# Substitutions in a nanobody against a cysteine methyltransferase

The target was a cysteine methyltransferase from Gammaproteobacteria.

Target sequence: MKHDDQLRIYSVLNAIPSGLVTSYGCVATLAQLPRGARQVGRLLSQLPAETTLPWHRVLRADGAIAFPQNSPSYRRQLQQLESEGVTVTQGRVDLSEFGWKG

Starting nanobody, numbered sequentially along the chain: QVQLVESGGALVQPGGSLRLSCAASGFPVSTAAMRWYRQAPGKEREWVAGMLSKTGSTSYEDSVKGRFTISRDDARNTVYLQMNSLKPEDTAVYYCNVVRGTLYWGQGTQVTVSS

Backbone model:
């Protein structure tokens, strides 16, 4: 992934308001990477554990948390979302209530 | 077009109460999730309370639970934040927001809690 693409993705992440969420596809579109959702997912998976980037606000297109429910990453994302008032039900967020598209 | 106007912010003593209002135009408040945020000096804007459109369910950030109540008056197209037992840590500009295609904010209302 090119450096300029990474910077655009980081800018989009930092723009997602606390209490709202978006999809990998929406991040890719706003970062000028149409059809780049997998690239966004790969970049976010490589972030260091101490990152301050709000990766927890990014979900699958159907509102699902992308990690297995028995994984530490799932529990971390769930906890961060709930601390921001985002309701998570059976691993999904209702994007009609919590979705942000820029 | 969507507009949000907050009001009701004031200077109050610790332990006091205020009710903030968010008057909406351009959409019925019953059709969208409505949220309150606050921004303290030198800090990021943070979520405080929300109300879902579908269920009317409310949720609150931990530090305000039991003290703050979000409510809605559909006839006046207005959302409220009742703030009780106010603390100096509640000092902030308070904003409401809504997502209707894009994210809309009001201009905010200042709440200052000081003795």
């Amino acid at each position: 992934m090119k450096h300029d693409d990474q910077l655009r993705i980081y800018s989009v992440l930092n723009a997602i308001p606390s209490g709202l969420v978006t999809s990998y596809g929406c991040v890719a579109t706003l970062a000028q990477l149409p059809r780049g959702a997998r690239q966004v997912g790969r970049l976010l998976s490589q972030l260091p554990a101490e990152t301050t980037l709000p990766w927890h606000r990014v979900l699958r297109a159907d509102g699902a948390i992308a990690f297995p429910q028995n994984s530490p990453s799932y529990r971390r994302q769930l906890q961060q979302l709930e601390s921001e008032g985002v309701t998570v039900t059976q691993g999904r967020v209702d994007l009609s209530e919590f979705g942000w598209k820029g | 077009q969507v507009q949000l106007v907050e009001s009701g912010g004031a200077l109050v003593q610790p332990g006091g109460s205020l009710r903030l209002s968010c008057a909406a135009s351009g959409f019925p408040v019953s059709t969208a999730a409505m949220r309150w945020y606050r921004q303290a000096p030198g800090k990021e804007r943070e979520w405080v309370a929300g109300m879902l459109s579908k269920t009317g369910s409310t949720s609150y950030e931990d530090s305000v639970k039991g003290r703050f109540t979000i409510s809605r008056d559909d006839a006046r197209n207005t959302v409220y934040l009742q703030m009780n037992s106010l603390k100096p840590e509640d000092t902030a500009v308070y904003y409401c927001n809504v997502v209707r295609g894009t994210l809309y904010w009001g201009q905010g209302t200042q709440v200052t809690v000081s003795s």

All structures were computed models, and the binding outcomes drawn from them were predictions rather than measurements.

## Trial 1: S53D

Where S53D was made, predicted affinity fell far below that of the starting design. The binder's S53, in CDR2, had hydrogen-bonded to target E97 through both backbone and side chain. The variant could not be placed reliably, but exchanging a hydroxyl donor for a carboxylate probably turned an attraction to the glutamate into a repulsion.

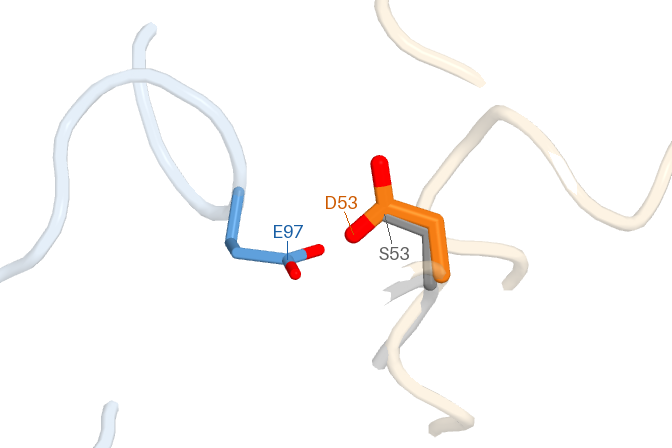
S53D overlaid on the earlier pose near target E97, with the old side chain gray, the new one orange and the target blue. Each close-up shows one of several predicted models, with close polar atoms joined by dashes; the discussion ignores those that don't recur across predictions.

## Trial 2: R35K

With R35K, the binder's predicted affinity fell. Its R35, in CDR1, had rested against target L20 and hydrogen-bonded to the backbone of target E97, whereas the lysine variant had no dependable binding geometry. Since the positive charge was retained, arginine's reach and its broad, hydrogen-donating guanidinium group seemed to matter.

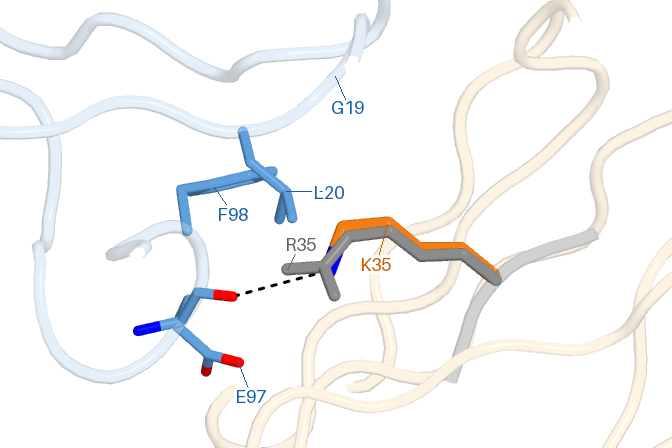
R35K beside target G19, L20, E97 and F98.

## Trial 3: R35Y+S53E+S59E

Following R35Y+S53E+S59E, the target was predicted to be bound far more weakly than by the running best. Binder R35 and S53 had both hydrogen-bonded to target E97, while S59 in CDR2 had only grazed target G85. Added negative charge near E97 was a plausible liability, although the uncertain complex and the combined changes left the blame undivided.

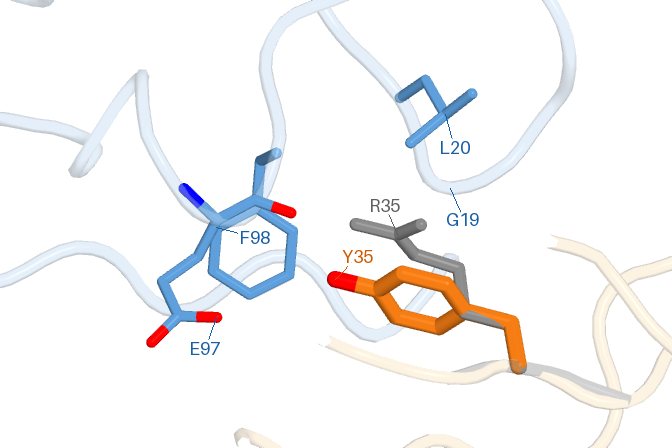
R35Y superimposed on the earlier pose, with target G19, L20, E97 and F98.

## Trial 4: A33K+R35M+K54H

A33K+R35M+K54H yielded a far looser predicted binder. The small A33 of CDR1 had lain against target E97, and K54 of CDR2 had formed a salt bridge with target D94. No clear binding mode emerged. Crowding at binder position 33, loss of the hydrogen-bond donors at 35 and a mostly neutral histidine at 54 could each have contributed.

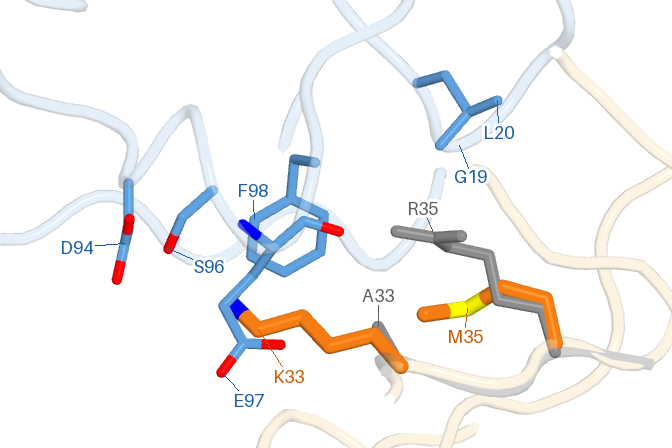
A33K and R35M on the earlier pose, among target G19, L20, D94, S96, E97 and F98.

## Trial 5: K54F

Carrying K54F, the modelled complex appeared far less stable than the running best. Besides pairing with target D94, binder K54 had hydrogen-bonded to target S96 and, through its backbone, to E97. The variant's position was unresolved, but a phenyl ring offered neither charge nor a donor and presumably suited this polar patch poorly.

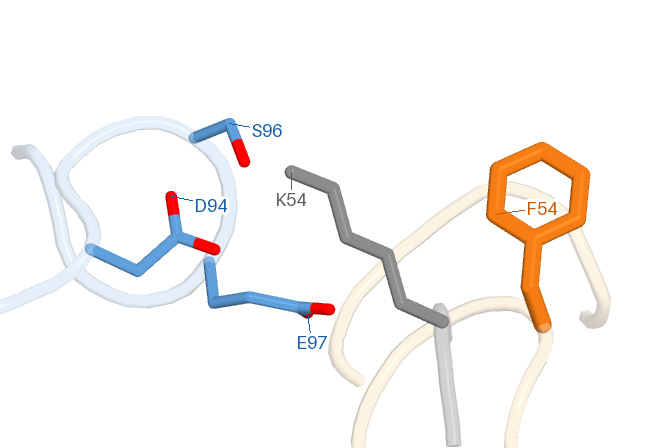
K54F overlaid on the earlier pose near target D94, S96 and E97.

## Trial 6: R35V

Where R35V was made, computed affinity dropped, and the binder found no well-defined seat. Valine was chemically compatible with target L20, but it was probably too short to reproduce the arginine's packing, and its side chain could not hydrogen-bond to the backbone of target E97.

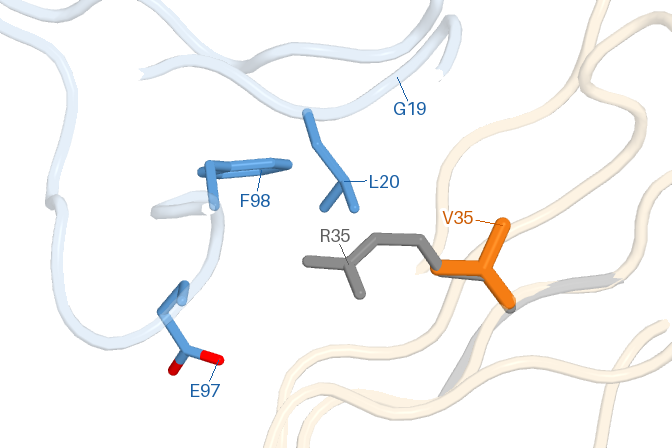
R35V set on the earlier pose beside target G19, L20, E97 and F98.

## Trial 7: R35Y

With R35Y alone, predicted affinity fell steeply, so this substitution did not need the glutamates of trial 3 to do harm. The new contacts could not be established. Although tyrosine could donate a hydrogen bond, its rigid ring may have been unable to follow arginine's path past target L20 to the target backbone.

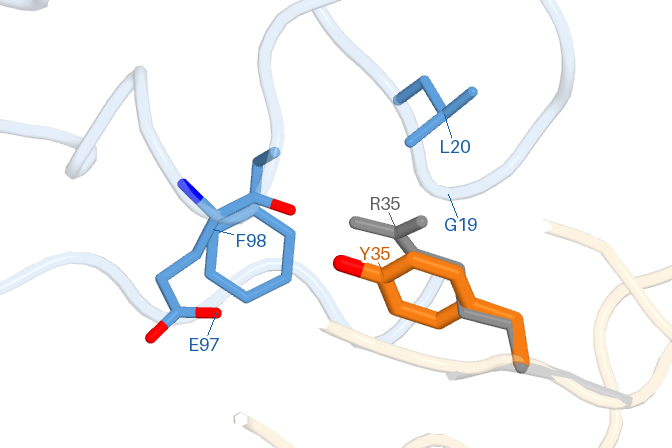
R35Y placed on the earlier pose near target G19, L20, E97 and F98.

## Trial 8: S53Y+K54S+L103F

Following S53Y+K54S+L103F, predicted binding was far poorer than that of the running best, with no trustworthy arrangement of the partners. The substitutions enlarged the serine facing target E97, removed the charge paired with target D94, and replaced a CDR3 leucine lying against target P17, L20 and W100. Disruption of CDR2 was a likely cause, but the effects were not separated.

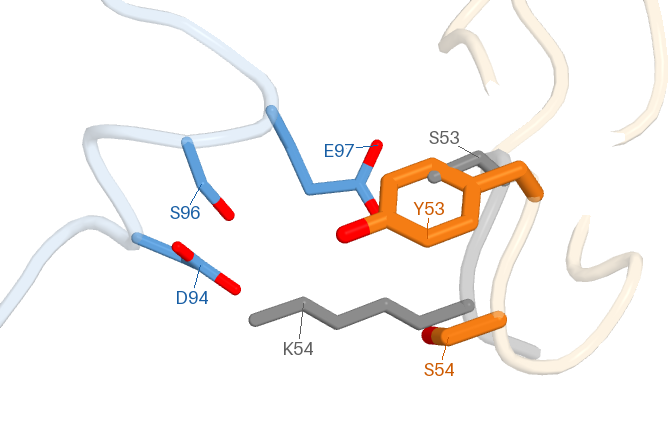
S53Y and K54S on the earlier pose, with target D94, S96 and E97.

## Trial 9: T55S

T55S, applied to the starting design, yielded a tighter predicted binder, which became the running best. Neither residue at this CDR2 position made lasting contact with the target, so direct contacts did not explain the gain. Removing a methyl group next to binder K54 may have eased the loop's conformation.

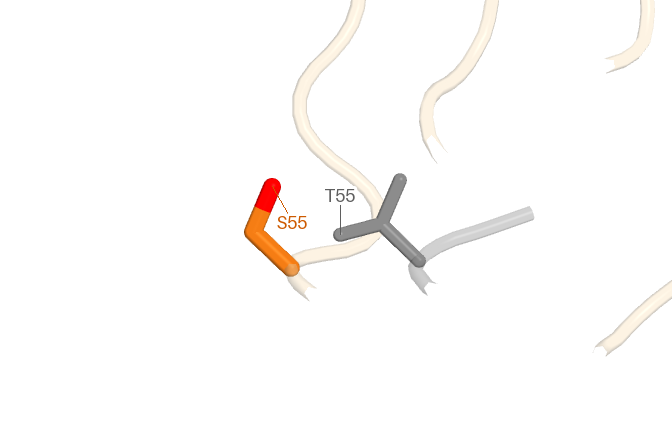
T55S, with no target residue near enough to be drawn.

## Trial 10: T31S

Carrying T31S, the modelled complex appeared about as stable as the running best, and the substitution was not retained. Neither threonine nor serine at this CDR1 position engaged the target steadily, consistent with a methyl group of little consequence.

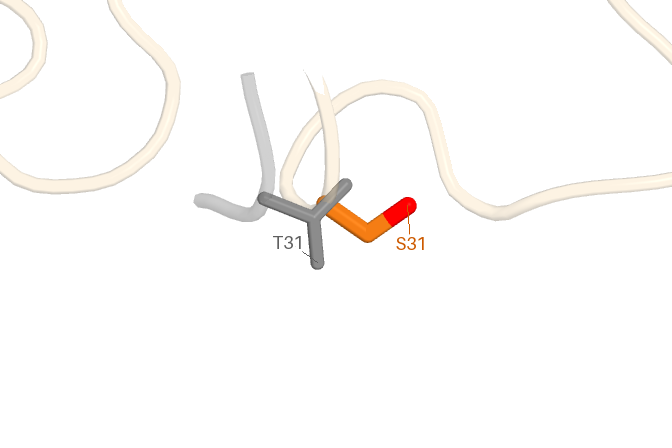
T31S, with no target residue within drawing distance.

## Trial 11: R35N+L52V+V99Y

Where R35N+L52V+V99Y was made, predicted affinity dropped sharply. In the running best, binder R35 now hydrogen-bonded to the backbone of target G19, L52 in CDR2 lay against target E97 and F98, and V99 in CDR3 met target L20. The variant lacked a reliable orientation. Shortening two side chains while enlarging the third may have spoiled the match between the surfaces.

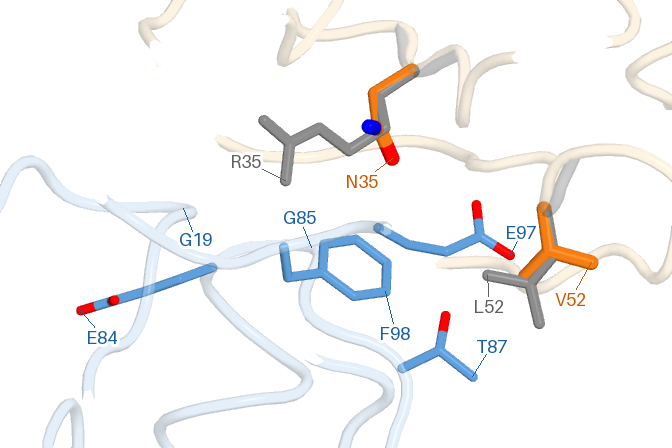
R35N and L52V on the earlier pose, among target G19, E84, G85, T87, E97 and F98.

## Trial 12: R35K+K54R+V99I

With R35K+K54R+V99I, computed affinity fell. Binder K35 exchanged arginine's bond to the target G19 backbone for one to the E97 backbone, and lay against target L20 and F98. Binder I99 kept contact with target L20 and added G99. The binder's R54, however, only brushed target E97, losing lysine's links to D94 and S96. That loss may have outweighed the new packing, even though every charge was conserved.

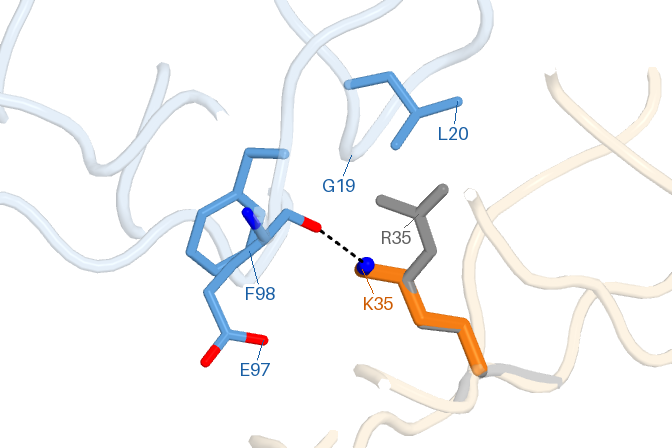
R35K with the old binder laid onto the new pose, near target G19, L20, E97 and F98.

## Trial 13: S59L+V99H+G101D

Following S59L+V99H+G101D, the target was expected to be bound far less well than by the running best. Of the replaced binder residues, only V99 had made a steady contact, with target L20. The variant's placement was doubtful. A polar ring beside that leucine, or the loss of glycine's flexibility in CDR3, might have been responsible.

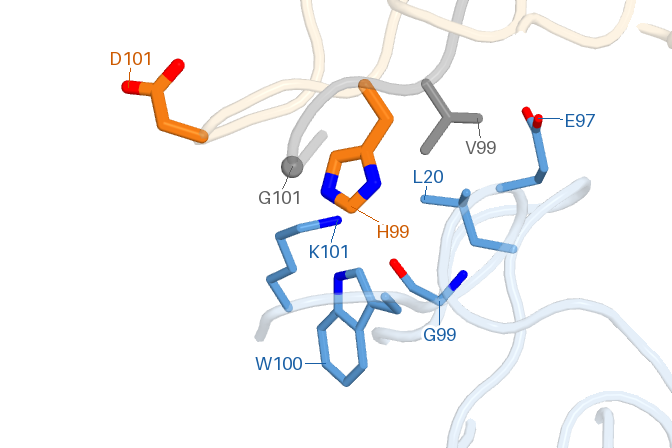
V99H and G101D near target L20, E97, G99, W100 and K101.

## Trial 14: L103N

L103N yielded a far tighter predicted binder and was carried forward alongside T55S. The CDR3 leucine had lain against target P17 and L20. Asparagine kept the L20 contact and hydrogen-bonded to the backbone of target S18. Elsewhere, binder V99 gained contact with target F98 and binder G101 formed a backbone-to-backbone hydrogen bond with target K101, while binder A33 lost its packing against target E97.

An amide of about leucine's size apparently satisfied a backbone group that a hydrocarbon could not, and may thereby have helped seat the whole loop.

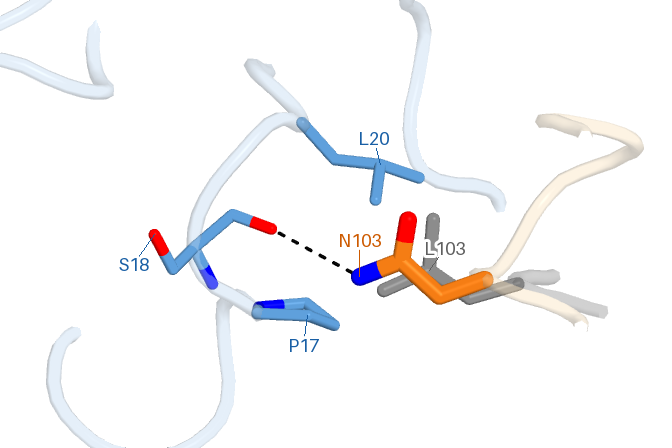
L103N beside target P17, S18 and L20.

## Trial 15: R35E+V99W+N103Y

Carrying R35E+V99W+N103Y, the modelled complex appeared far less stable than the running best, and its geometry was uncertain. Binder R35 had by now been bonding to the backbones of target G19 and G85 and resting on F98. Glutamate could not donate such bonds. The large rings in CDR3 may also have crowded target L20 and cost the bond to target S18.

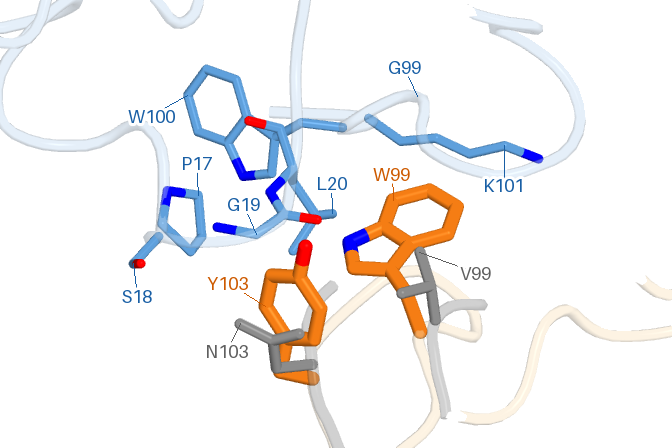
V99W and N103Y on the earlier pose, with target P17, S18, G19, L20, G99, W100 and K101.

## Trial 16: V99Y+G101Y+T102I

Where V99Y+G101Y+T102I was made, predicted affinity declined greatly. Binder Y99 touched target L20, W100 and K101 and bonded to the K101 backbone, but gave up valine's contact with F98. Binder Y101 leaned on target K101 without glycine's backbone bond, and I102 lost threonine's faint contacts with target P17 and L20.

In CDR1, A33 lost its backbone bond to target E97 and its contact with F98, and R35 no longer packed against target G19. The bulkier CDR3 seemed to gain its contacts at the expense of the central interface.

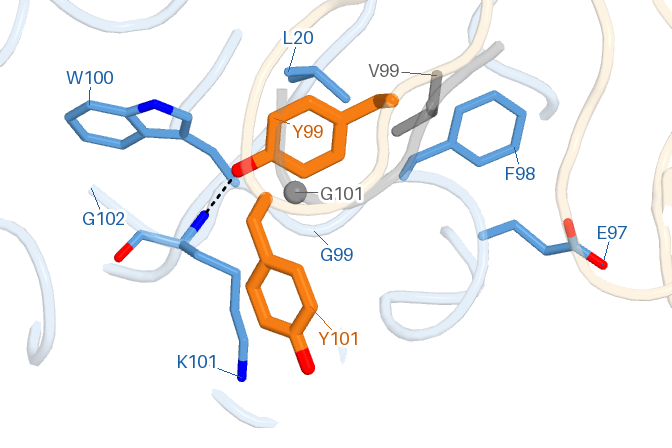
V99Y and G101Y among target L20, E97, F98, G99, W100, K101 and G102.

## Trial 17: L52K

With L52K, computed affinity fell sharply. Binder L52 had nestled against target T87, E97 and F98, and the variant gave no credible binding mode. Despite the nearby glutamate, the site probably required a branched nonpolar side chain, with a partly buried charge too costly to strip of water.

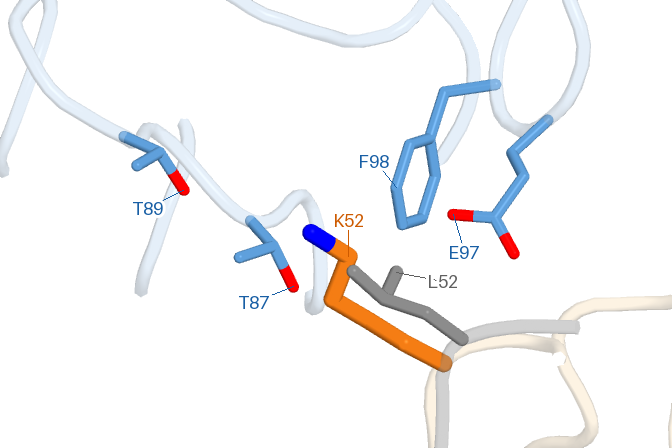
L52K overlaid on the earlier pose near target T87, T89, E97 and F98.

## Trial 18: T31S+A32S+V99P

Following T31S+A32S+V99P, the target was predicted to be bound better, and this design became the running best. Binder S31 made no steady contact, and S32 merely grazed target E97, as alanine had. Binder P99 kept contact with target F98 but left L20, while binder A33 regained its packing against target E97.

Proline may have stiffened CDR3 in a useful shape, or S32 may have adjusted CDR1. T31S had been neutral in an earlier background, but neither of the other substitutions was tried alone.

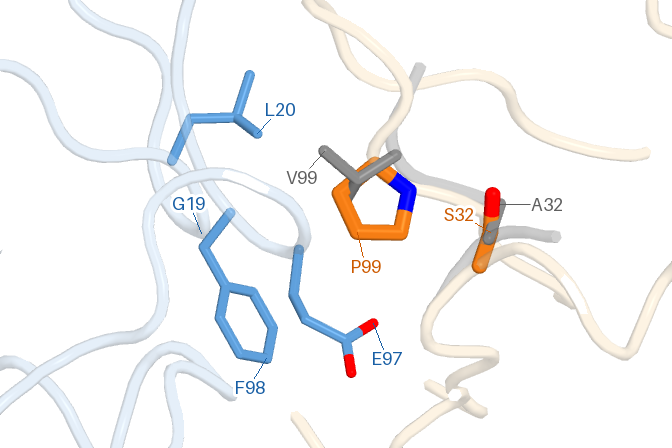
V99P and A32S with target G19, L20, E97 and F98.

## Trial 19: S53L

S53L, applied to the running best, yielded a looser predicted binder and was not kept. Leucine preserved the backbone bond to target E97 but replaced the hydroxyl's hydrogen bond with packing. Binder K54 gained packing against target D94, whereas binder A33 lost both its bond to and its packing against E97. Nonpolar contact apparently did not repay the hydrogen bonds lost around that glutamate.

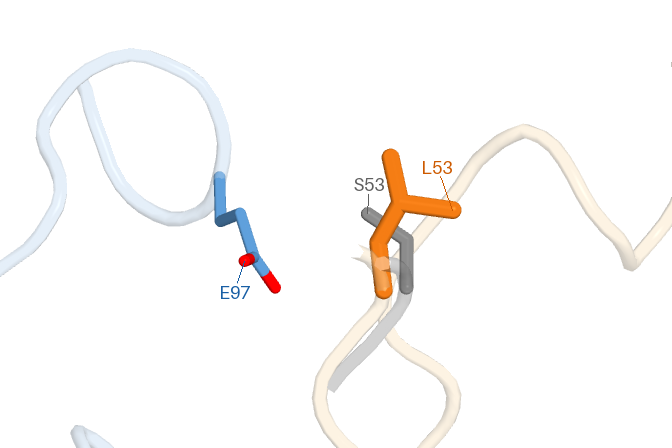
S53L beside target E97.

## The resulting design

The best design overall came from trial 18 and carried T31S+A32S+T55S+V99P+L103N. It was predicted to bind far better than the starting nanobody, through a confidently modelled interface.

Final sequence: QVQLVESGGALVQPGGSLRLSCAASGFPVSSSAMRWYRQAPGKEREWVAGMLSKSGSTSYEDSVKGRFTISRDDARNTVYLQMNSLKPEDTAVYYCNVPRGTNYWGQGTQVTVSS

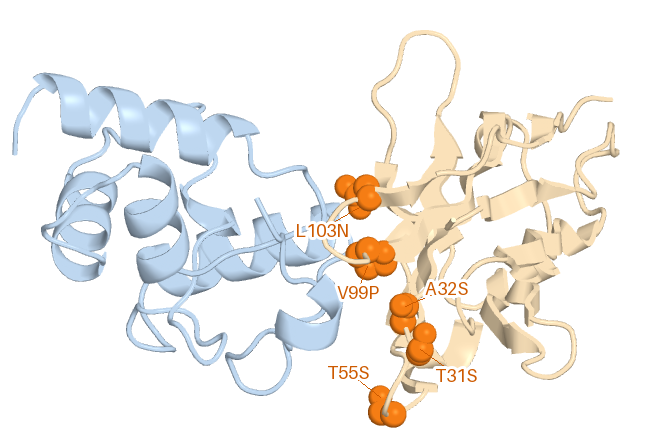
The whole final complex, with the target pale blue, the binder pale orange and side chains that differ from the start as orange spheres.

## What the target asked of a binder

The predictions favored a close fit around target E97 and F98, provided by a small A33, a nonpolar L52 and the hydroxyl of S53 on the binder. They favored arginine at binder position 35, reaching the backbones of target G19 and G85, and lysine at 54, pairing with target D94 and S96. Framework residues Y37 and W47 met the target around E84 and G85 but were never varied.

In CDR3, the clearest preference was for asparagine at 103, bonding to the backbone of target S18. The best design also had a compact proline at 99 against target F98 and a glycine at 101 bonding to the target backbone. Away from direct contact, serine was preferred to threonine at binder position 55.

The predictions disfavored every tested replacement of binder R35, an acidic or bulky residue at 53, lysine at 52 and loss of the salt bridge at 54. Designs with aromatic rings at binder positions 99, 101 or 103 also fared badly, although those rings always arrived with other substitutions.